# Nanobody substitutions against an Hpt domain-containing protein

A helical tyrosine, touched by both CDR1 and CDR2 of the starting nanobody, is the most distinctive residue of this site on the Hpt domain-containing protein of a Verrucomicrobiota bacterium. Every structure and outcome here is computed, and none is measured.

Target sequence: MGSIHSDPRQLPLLDYHQLETFAVIGVADYLRLLTEVIEDIPKQMDQIRAAIQEGNVPQILARAHGLRGLVAYFGCVAMTESLAQLEKQEHFPPAQATAIHAELQSVWQQSLAALNAWQQSLPSSSP

Starting nanobody: QVQLQESGGGLVQAGGSLRLSCAASGNTFSDDDVGWYRQAPGKEREFVAAILWGDYTLYADSVKGRFTISRDNAKNTVYLQMNSLKPEDTAVYYCASDSGKYWGQGTQVTVSS

Here is the predicted structure of the unmutated complex.
């Protein structure tokens, strides 16, 4: 057995303890940073797809590693594991680019919904 | 286990430059996020910049274009290059790692007009 491949349904989407600790630093700064990240993450997923289509394995791994660090910083556990699994792949057939992107997009959309719900639950997140 | 030490603070005239260093002992920074935060007297601590895995960088709007964060993994050190300093940048600057789990003691930056 030894399968550590994550099924998003088997992992929490977010590390709420990490999010609460980080938000103590400054809620306004965190929310502003999150807004920038929300817009940038789809662009980075597109860059991973493009790198797979080009067969550029060093670029695939570099972009997956960078994106994993970004989503981990914001406590996105399921995304972090999905990207860790991508980094462990030995082969990246260009024909898999769309499927890999769709899988990442699906996990991200669930993670984003959870982030938005968490954000709405903060006492000082809205006037 | 992780010990962080800031250095490079001091007094500088407006328009000047400083480079802050955050050195870690005991562990490497290569799989850690590292951030710089600052706190002026009577104000809340605020985010300045962070460098993440794969050297992805984040900046507060107030410092974009003036400050640059970078990492030298061989020296286990993160730098904050601060250019075009303004009196409003006067604060104690702290580095923090692992999403704020570990903090340094701070280094004073004073920008005079």
């Amino acid at each position: 057995m030894g399968s550590i491949h994550s099924d998003p349904r088997q992992l929490p989407l977010l590390d709420y303890h990490q999010l609460e600790t980080f938000a103590v630093i400054g809620v306004a700064d965190y929310l502003r940073l999150l807004t920038e990240v929300i817009e940038d993450i789809p662009k980075q997923m597109d860059q991973i797809r493009a790198a797979i289509q080009e067969g550029n394995v060093p670029q695939i791994l570099a972009r997956a590693h960078g994106l994993r660090g970004l989503v981990a910083y914001f406590g996105c556990v399921a995304m972090t594991e999905s990207l860790a699994q991508l980094e462990k792949q030995e082969h990246f057939p260009p024909a898999q680019a769309t499927a890999i992107h769709a899988e990442l997009q699906s996990v991200w959309q669930q993670s984003l919904a959870a982030l938005n719900a968490w954000q709405q639950s903060l006492p000082s997140s809205s006037p | 286990q992780v010990q962080l030490q800031e250095s490079g603070g001091g007094l500088v005239q407006a328009g000047g430059s400083l480079r802050l260093s955050c050195a870690a002992s005991g562990n490497t920074f290569s799989d850690d996020d590292v951030g710089w935060y600052r706190q002026a007297p009577g104000k809340e601590r605020e985010f300045v910049a962070a460098i993440l895995w794969g050297d992805y960088t984040l900046y507060a709007d107030s410092v974009k274009g003036r400050f640059t964060i970078s990492r030298d993994n061989a020296k286990n050190t993160v730098y904050l290059q601060m250019n075009s300093l303004k009196p409003e940048d006067t604060a104690v600057y702290y580095c923090a790692s692992d999403s704020g789990k570990y903090w340094g003691q701070g280094t004073q930056v004073t920008v005079s007009s």

Numbering runs sequentially along each chain and follows no antibody scheme; the target's tyrosine is Tyr73. All substitutions are in the binder. Each step is made on and compared with the current lead, initially the starting nanobody.

1. Tyr56Leu replaces a CDR2 tyrosine that hydrogen-bonds to target Asp40 and lies against Gln44 and Leu70. Predicted affinity turns out much lower. No reliable pose emerges, possibly because leucine offers the aspartate no polar partner.

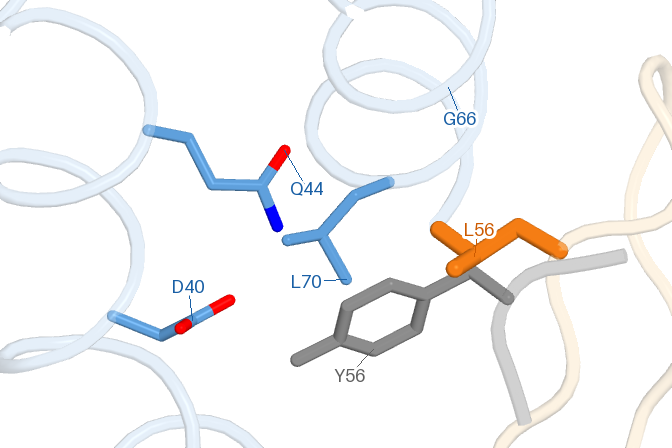
Tyr56Leu, with the old side chain gray, the new one orange, and target Asp40, Gln44, Gly66 and Leu70 blue. Here and below, any dashes link polar atoms that lie close in one sampled model; the text goes by what most predictions agree on, which may be fewer bonds.

2. Trp53Ile shrinks a CDR2 residue resting on target Arg68 and Gly69. The computed verdict is beneficial, and the variant becomes the current lead. Isoleucine meets target His65 and Gly69, where a compact side chain probably fits the helix more easily.

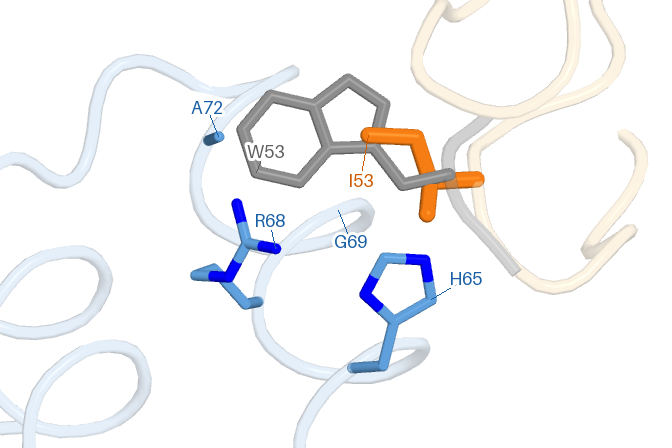
Trp53Ile beside target His65, Arg68, Gly69 and Ala72.

3. Asp33Glu in CDR1 and Ser99Val in CDR3 alter residues touching target Tyr73 and Phe22, respectively. Together they help modelled binding and are kept. Glu33 stays on Tyr73, while Val99 reaches target Gln18, Phe22 and Tyr73. Better coverage of the aromatic rings may explain the gain, though neither substitution is isolated.

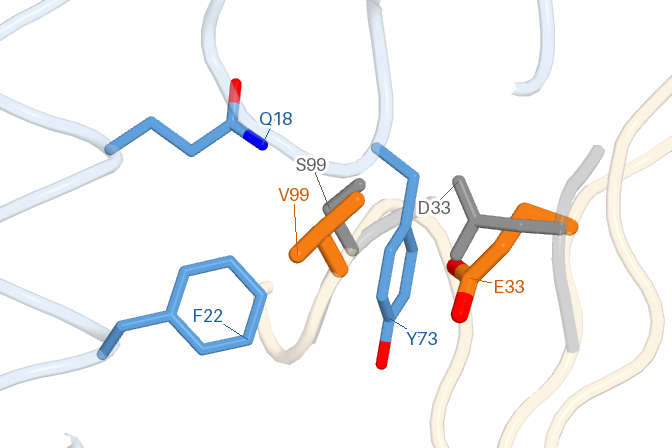
Ser99Val and Asp33Glu with target Gln18, Phe22 and Tyr73.

4. Ile53His and Leu58Val change two CDR2 residues, the first contacting target His65 and Gly69, the second Leu33 and Tyr73. The predicted effect on binding is strongly negative. The nanobody shifts: His53 hydrogen-bonds to target Gln44 and touches Gly66, Val58 loses Tyr73, and binder Tyr37 leaves target Ile25. Either substitution could drive this rearrangement.

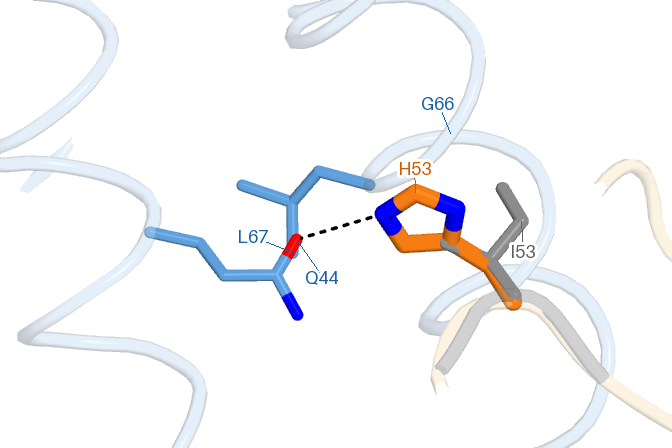
Ile53His near target Gln44, Gly66 and Leu67, with the old binder superposed on the new pose.

5. Val99Ala trims the side chain lying against target Gln18, Phe22 and Tyr73. Expected affinity goes down. Alanine keeps no consistent contact, suggesting that it is too short to reach this patch.

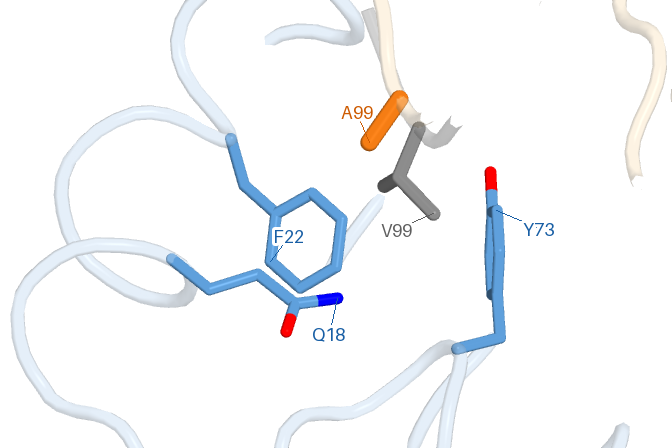
Val99Ala facing target Gln18, Phe22 and Tyr73.

6. Tyr56Arg, Val99Trp and Gly100Leu come together. Tyr56 hydrogen-bonds to target Asp40 and touches Val37 and Leu70; Val99 meets target Gln18, Phe22 and Tyr73; Gly100 has no lasting contact. Computed affinity turns out higher, and all three carry forward. Arg56 forms a salt bridge with Asp40, Trp99 adds target Ala72, and Leu100 covers target Thr21, Phe22 and Ile25. Burying more nonpolar surface plausibly helps, but this step cannot divide the credit.

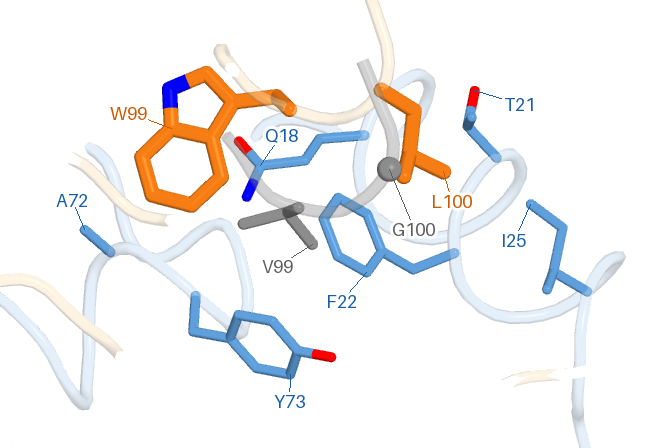
Val99Trp and Gly100Leu against target Gln18, Thr21, Phe22, Ile25, Ala72 and Tyr73.

7. Glu33Ile puts a branched hydrocarbon in place of the acid lying on target Tyr73. The modelled verdict is severely detrimental. The complex has no dependable pose, so contacts cannot explain the loss; branching near the backbone or removal of the charge may be responsible.

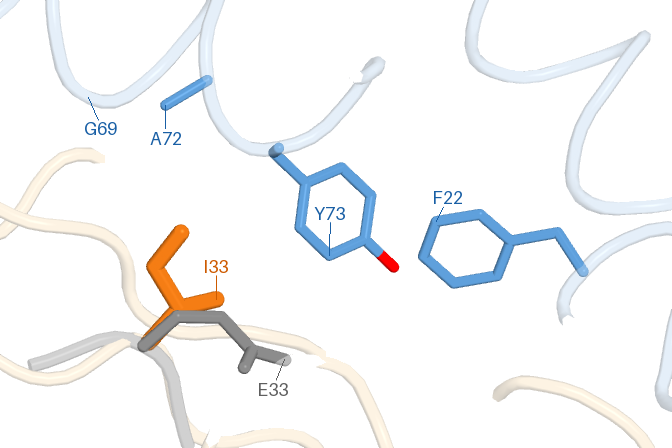
Glu33Ile with target Phe22, Gly69, Ala72 and Tyr73.

8. Ala50Met lengthens a small CDR2 residue that also touches target Tyr73. This badly hurts predicted binding. The nanobody can no longer be placed with confidence, perhaps because a methyl group already fills the space beside the ring.

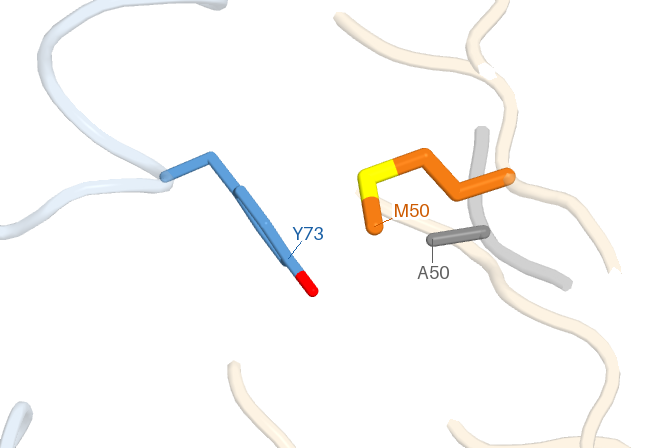
Ala50Met next to target Tyr73.

9. Trp99Tyr exchanges the aromatic group covering target Gln18, Phe22, Ala72 and Tyr73. The computed effect on binding is positive, and Tyr99 joins the current lead. It touches the same residues, so the contacts leave the gain unexplained, although the smaller ring may sit more comfortably.

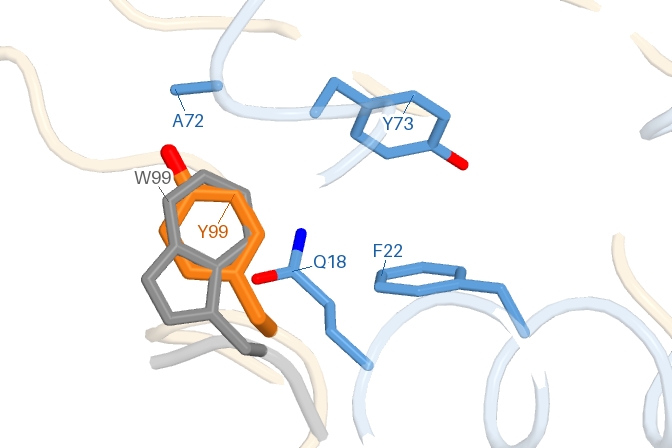
Trp99Tyr among target Gln18, Phe22, Ala72 and Tyr73.

10. Leu52Phe enlarges the CDR2 residue seated on target Gly69, Leu70 and Tyr73. Modelled affinity goes down sharply. No convincing pose is found; the hollow beside the glycine may be too tight for a rigid ring.

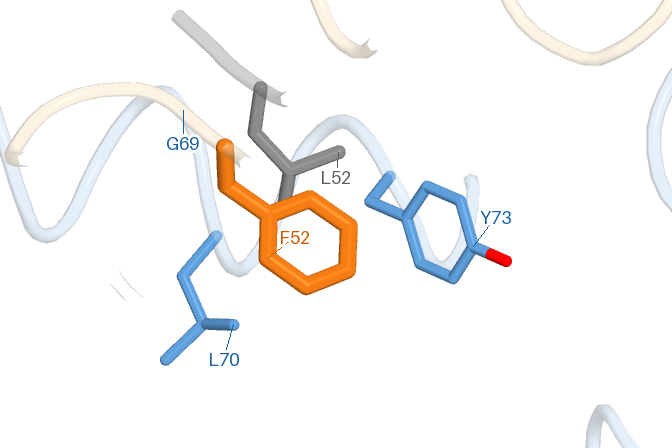
Leu52Phe against target Gly69, Leu70 and Tyr73.

11. Gly54Asp and Tyr59Asp add acids to CDR2, where Gly54 grazes target His65 and Gly66, and Tyr59 makes a backbone hydrogen bond to target Arg32. The predicted verdict is detrimental. Asp54 rests on Gly66 and Asp59 keeps the bond, but binder Leu52 loses target Gly69. That loss, or extra negative charge near an acidic target helix, could be the cost.

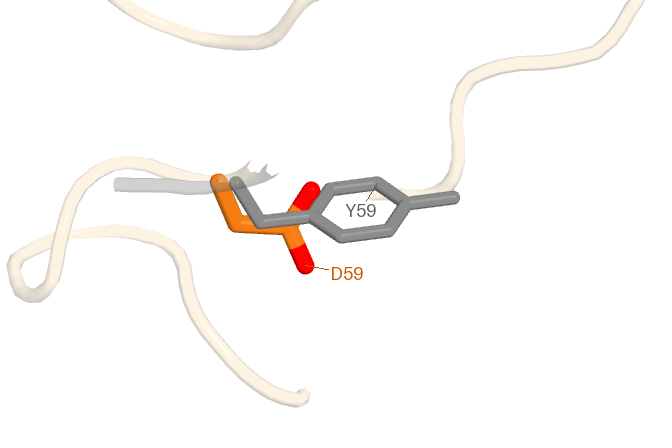
Tyr59Asp, with no target residue near enough to be drawn.

12. Arg56Tyr restores tyrosine where arginine pairs with target Asp40 and touches Leu70. This neither clearly helps nor hurts computed binding, and Arg56 stays. Tyrosine hydrogen-bonds to Asp40 and contacts target Val37 and Leu70. Either way of engaging the aspartate seems adequate, which points to the CDR3 pair as the source of the gain in step 6.

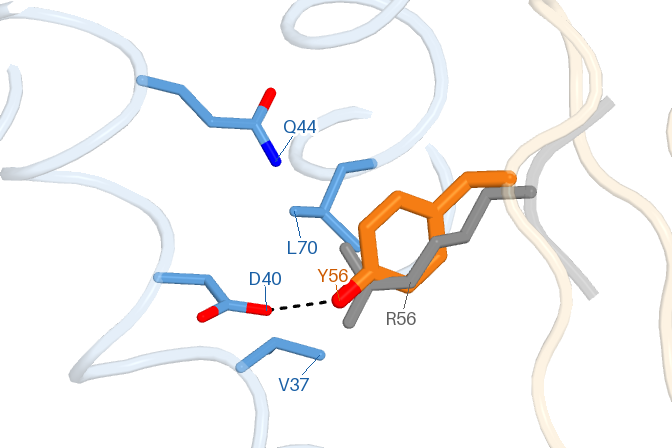
Arg56Tyr beside target Val37, Asp40, Gln44 and Leu70.

13. Ala50Tyr and Tyr99His alter two neighbours of target Tyr73, the latter also touching Gln18, Phe22 and Ala72. The expected effect on binding is strongly negative. No trustworthy pose remains. Crowding at position 50 would agree with step 8, but the histidine's share is unknown.

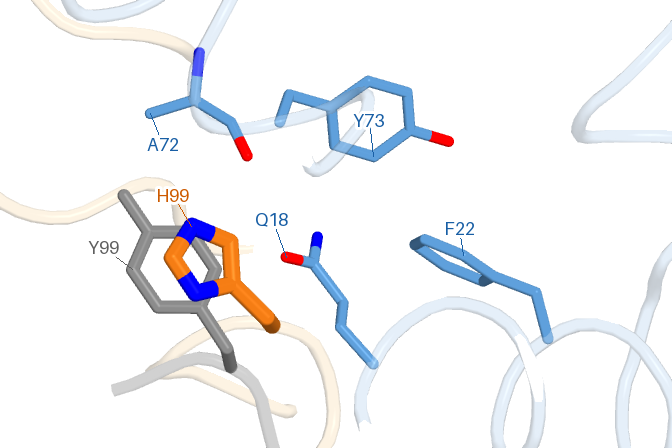
Tyr99His with target Gln18, Phe22, Ala72 and Tyr73.

14. Ile53Thr makes the residue on target His65 and Gly69 smaller and more polar. Predicted affinity holds about steady, and the current lead keeps Ile53. Threonine retains both contacts, so a compact, branched shape may matter more here than hydrophobicity.

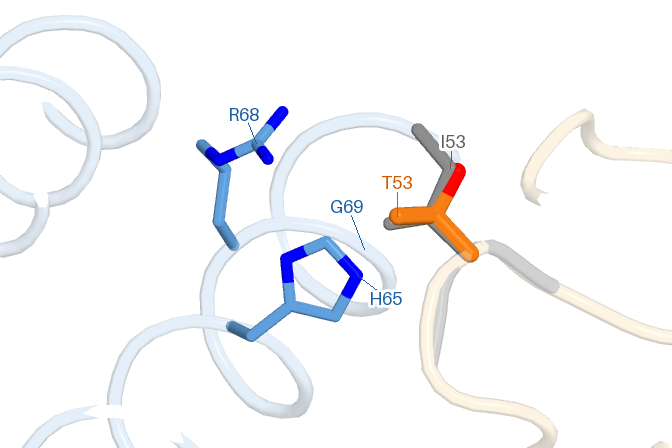
Ile53Thr near target His65, Arg68 and Gly69.

15. Leu52Gly removes the side chain that meets target Gly69, Leu70 and Tyr73. Computed affinity turns out far lower. The pose becomes uncertain, presumably because glycine leaves a gap in the interface or loosens the loop.

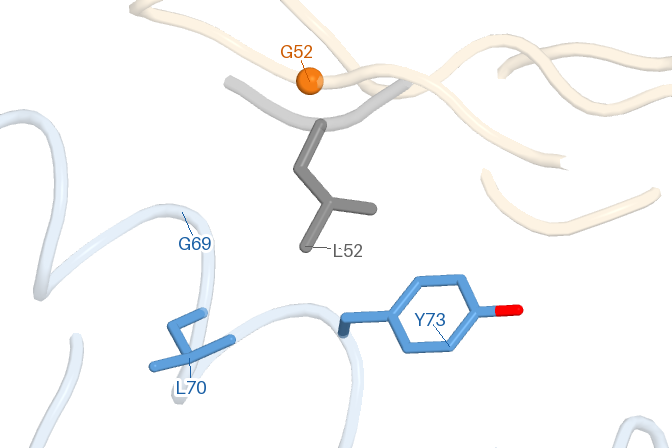
Leu52Gly superposed on the earlier design's pose, with target Gly69, Leu70 and Tyr73.

16. Leu52Lys, Ile53Val and Leu100Phe are combined. On the target, the first position contacts Gly69, Leu70 and Tyr73, the second His65 and Gly69, and the third Thr21, Phe22 and Ile25. The modelled verdict is heavily detrimental. No well-defined complex results. Burying lysine's charge is a plausible cause, though the other substitutions may contribute.

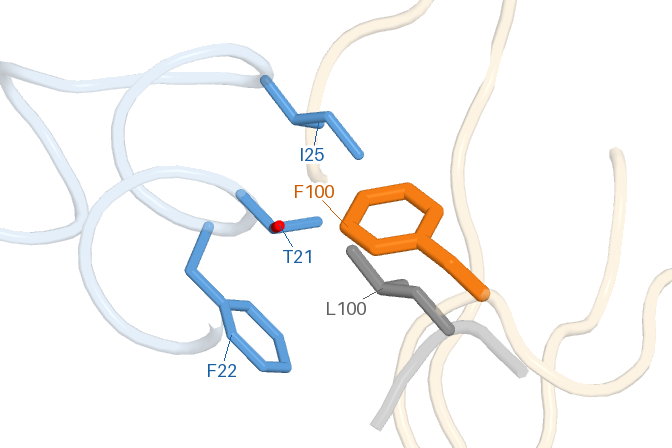
Leu100Phe superposed on the earlier design's pose, with target Thr21, Phe22 and Ile25.

17. Ile53Trp returns the original residue to the position facing target His65 and Gly69. This greatly hurts predicted binding. Tryptophan additionally reaches target Arg68, Ala72 and Thr80, but binder Phe47 and Asp61 lose backbone hydrogen bonds to target Ile25 and Asp29, respectively. The bulky ring may gain local contact at the expense of how the whole nanobody sits.

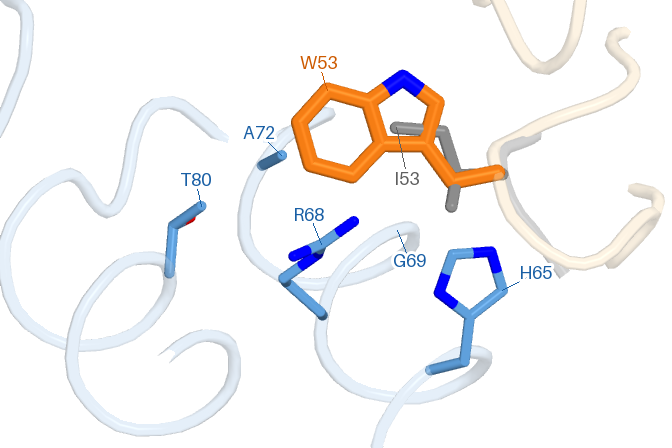
Ile53Trp against target His65, Arg68, Gly69, Ala72 and Thr80.

18. Leu52Val shortens the side chain on target Gly69, Leu70 and Tyr73. The computed effect on binding is roughly neutral, and Leu52 remains. Valine gives up Leu70 but holds Gly69 and Tyr73, apparently filling enough of the space.

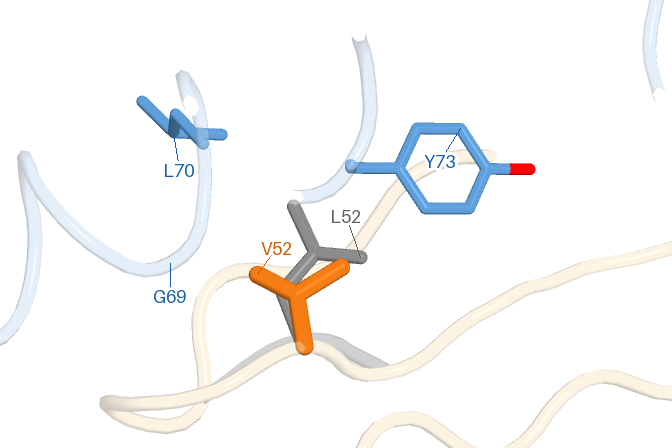
Leu52Val beside target Gly69, Leu70 and Tyr73.

The best design overall comes from step 9 and is predicted to bind far better than the start, with a confidently modelled interface. It carries Asp33Glu, Trp53Ile, Tyr56Arg, Ser99Tyr and Gly100Leu.

Final nanobody: QVQLQESGGGLVQAGGSLRLSCAASGNTFSDDEVGWYRQAPGKEREFVAAILIGDRTLYADSVKGRFTISRDNAKNTVYLQMNSLKPEDTAVYYCASDYLKYWGQGTQVTVSS

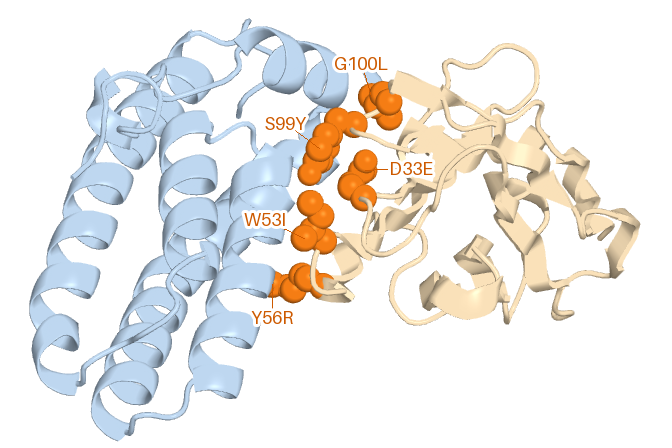
The final complex, with the target pale blue, the binder pale orange, and side chains that differ from the start as orange spheres.

The predictions favor a binder that surrounds target Tyr73 closely, using Glu33, Ala50, Leu52, Leu58 and Tyr99. Position 50 does best small, and position 52 calls for a medium aliphatic residue, leucine or valine. At 99, tyrosine is preferred to tryptophan, and the neighbouring Leu100, never tested alone, extends coverage over target Thr21, Phe22 and Ile25. Position 53 suits compact isoleucine or threonine against target His65 and Gly69, while position 56 suits a long hydrogen-bond donor, arginine or tyrosine, that reaches target Asp40.

The predictions argue against isoleucine at binder position 33, added bulk at 50, phenylalanine or glycine at 52, tryptophan at 53, leucine at 56 and alanine at 99, as well as the paired aspartates at 54 and 59. Overall they favor fuller side chains in CDR3 and carefully sized ones where CDR2 meets the helix bearing the target's tyrosine.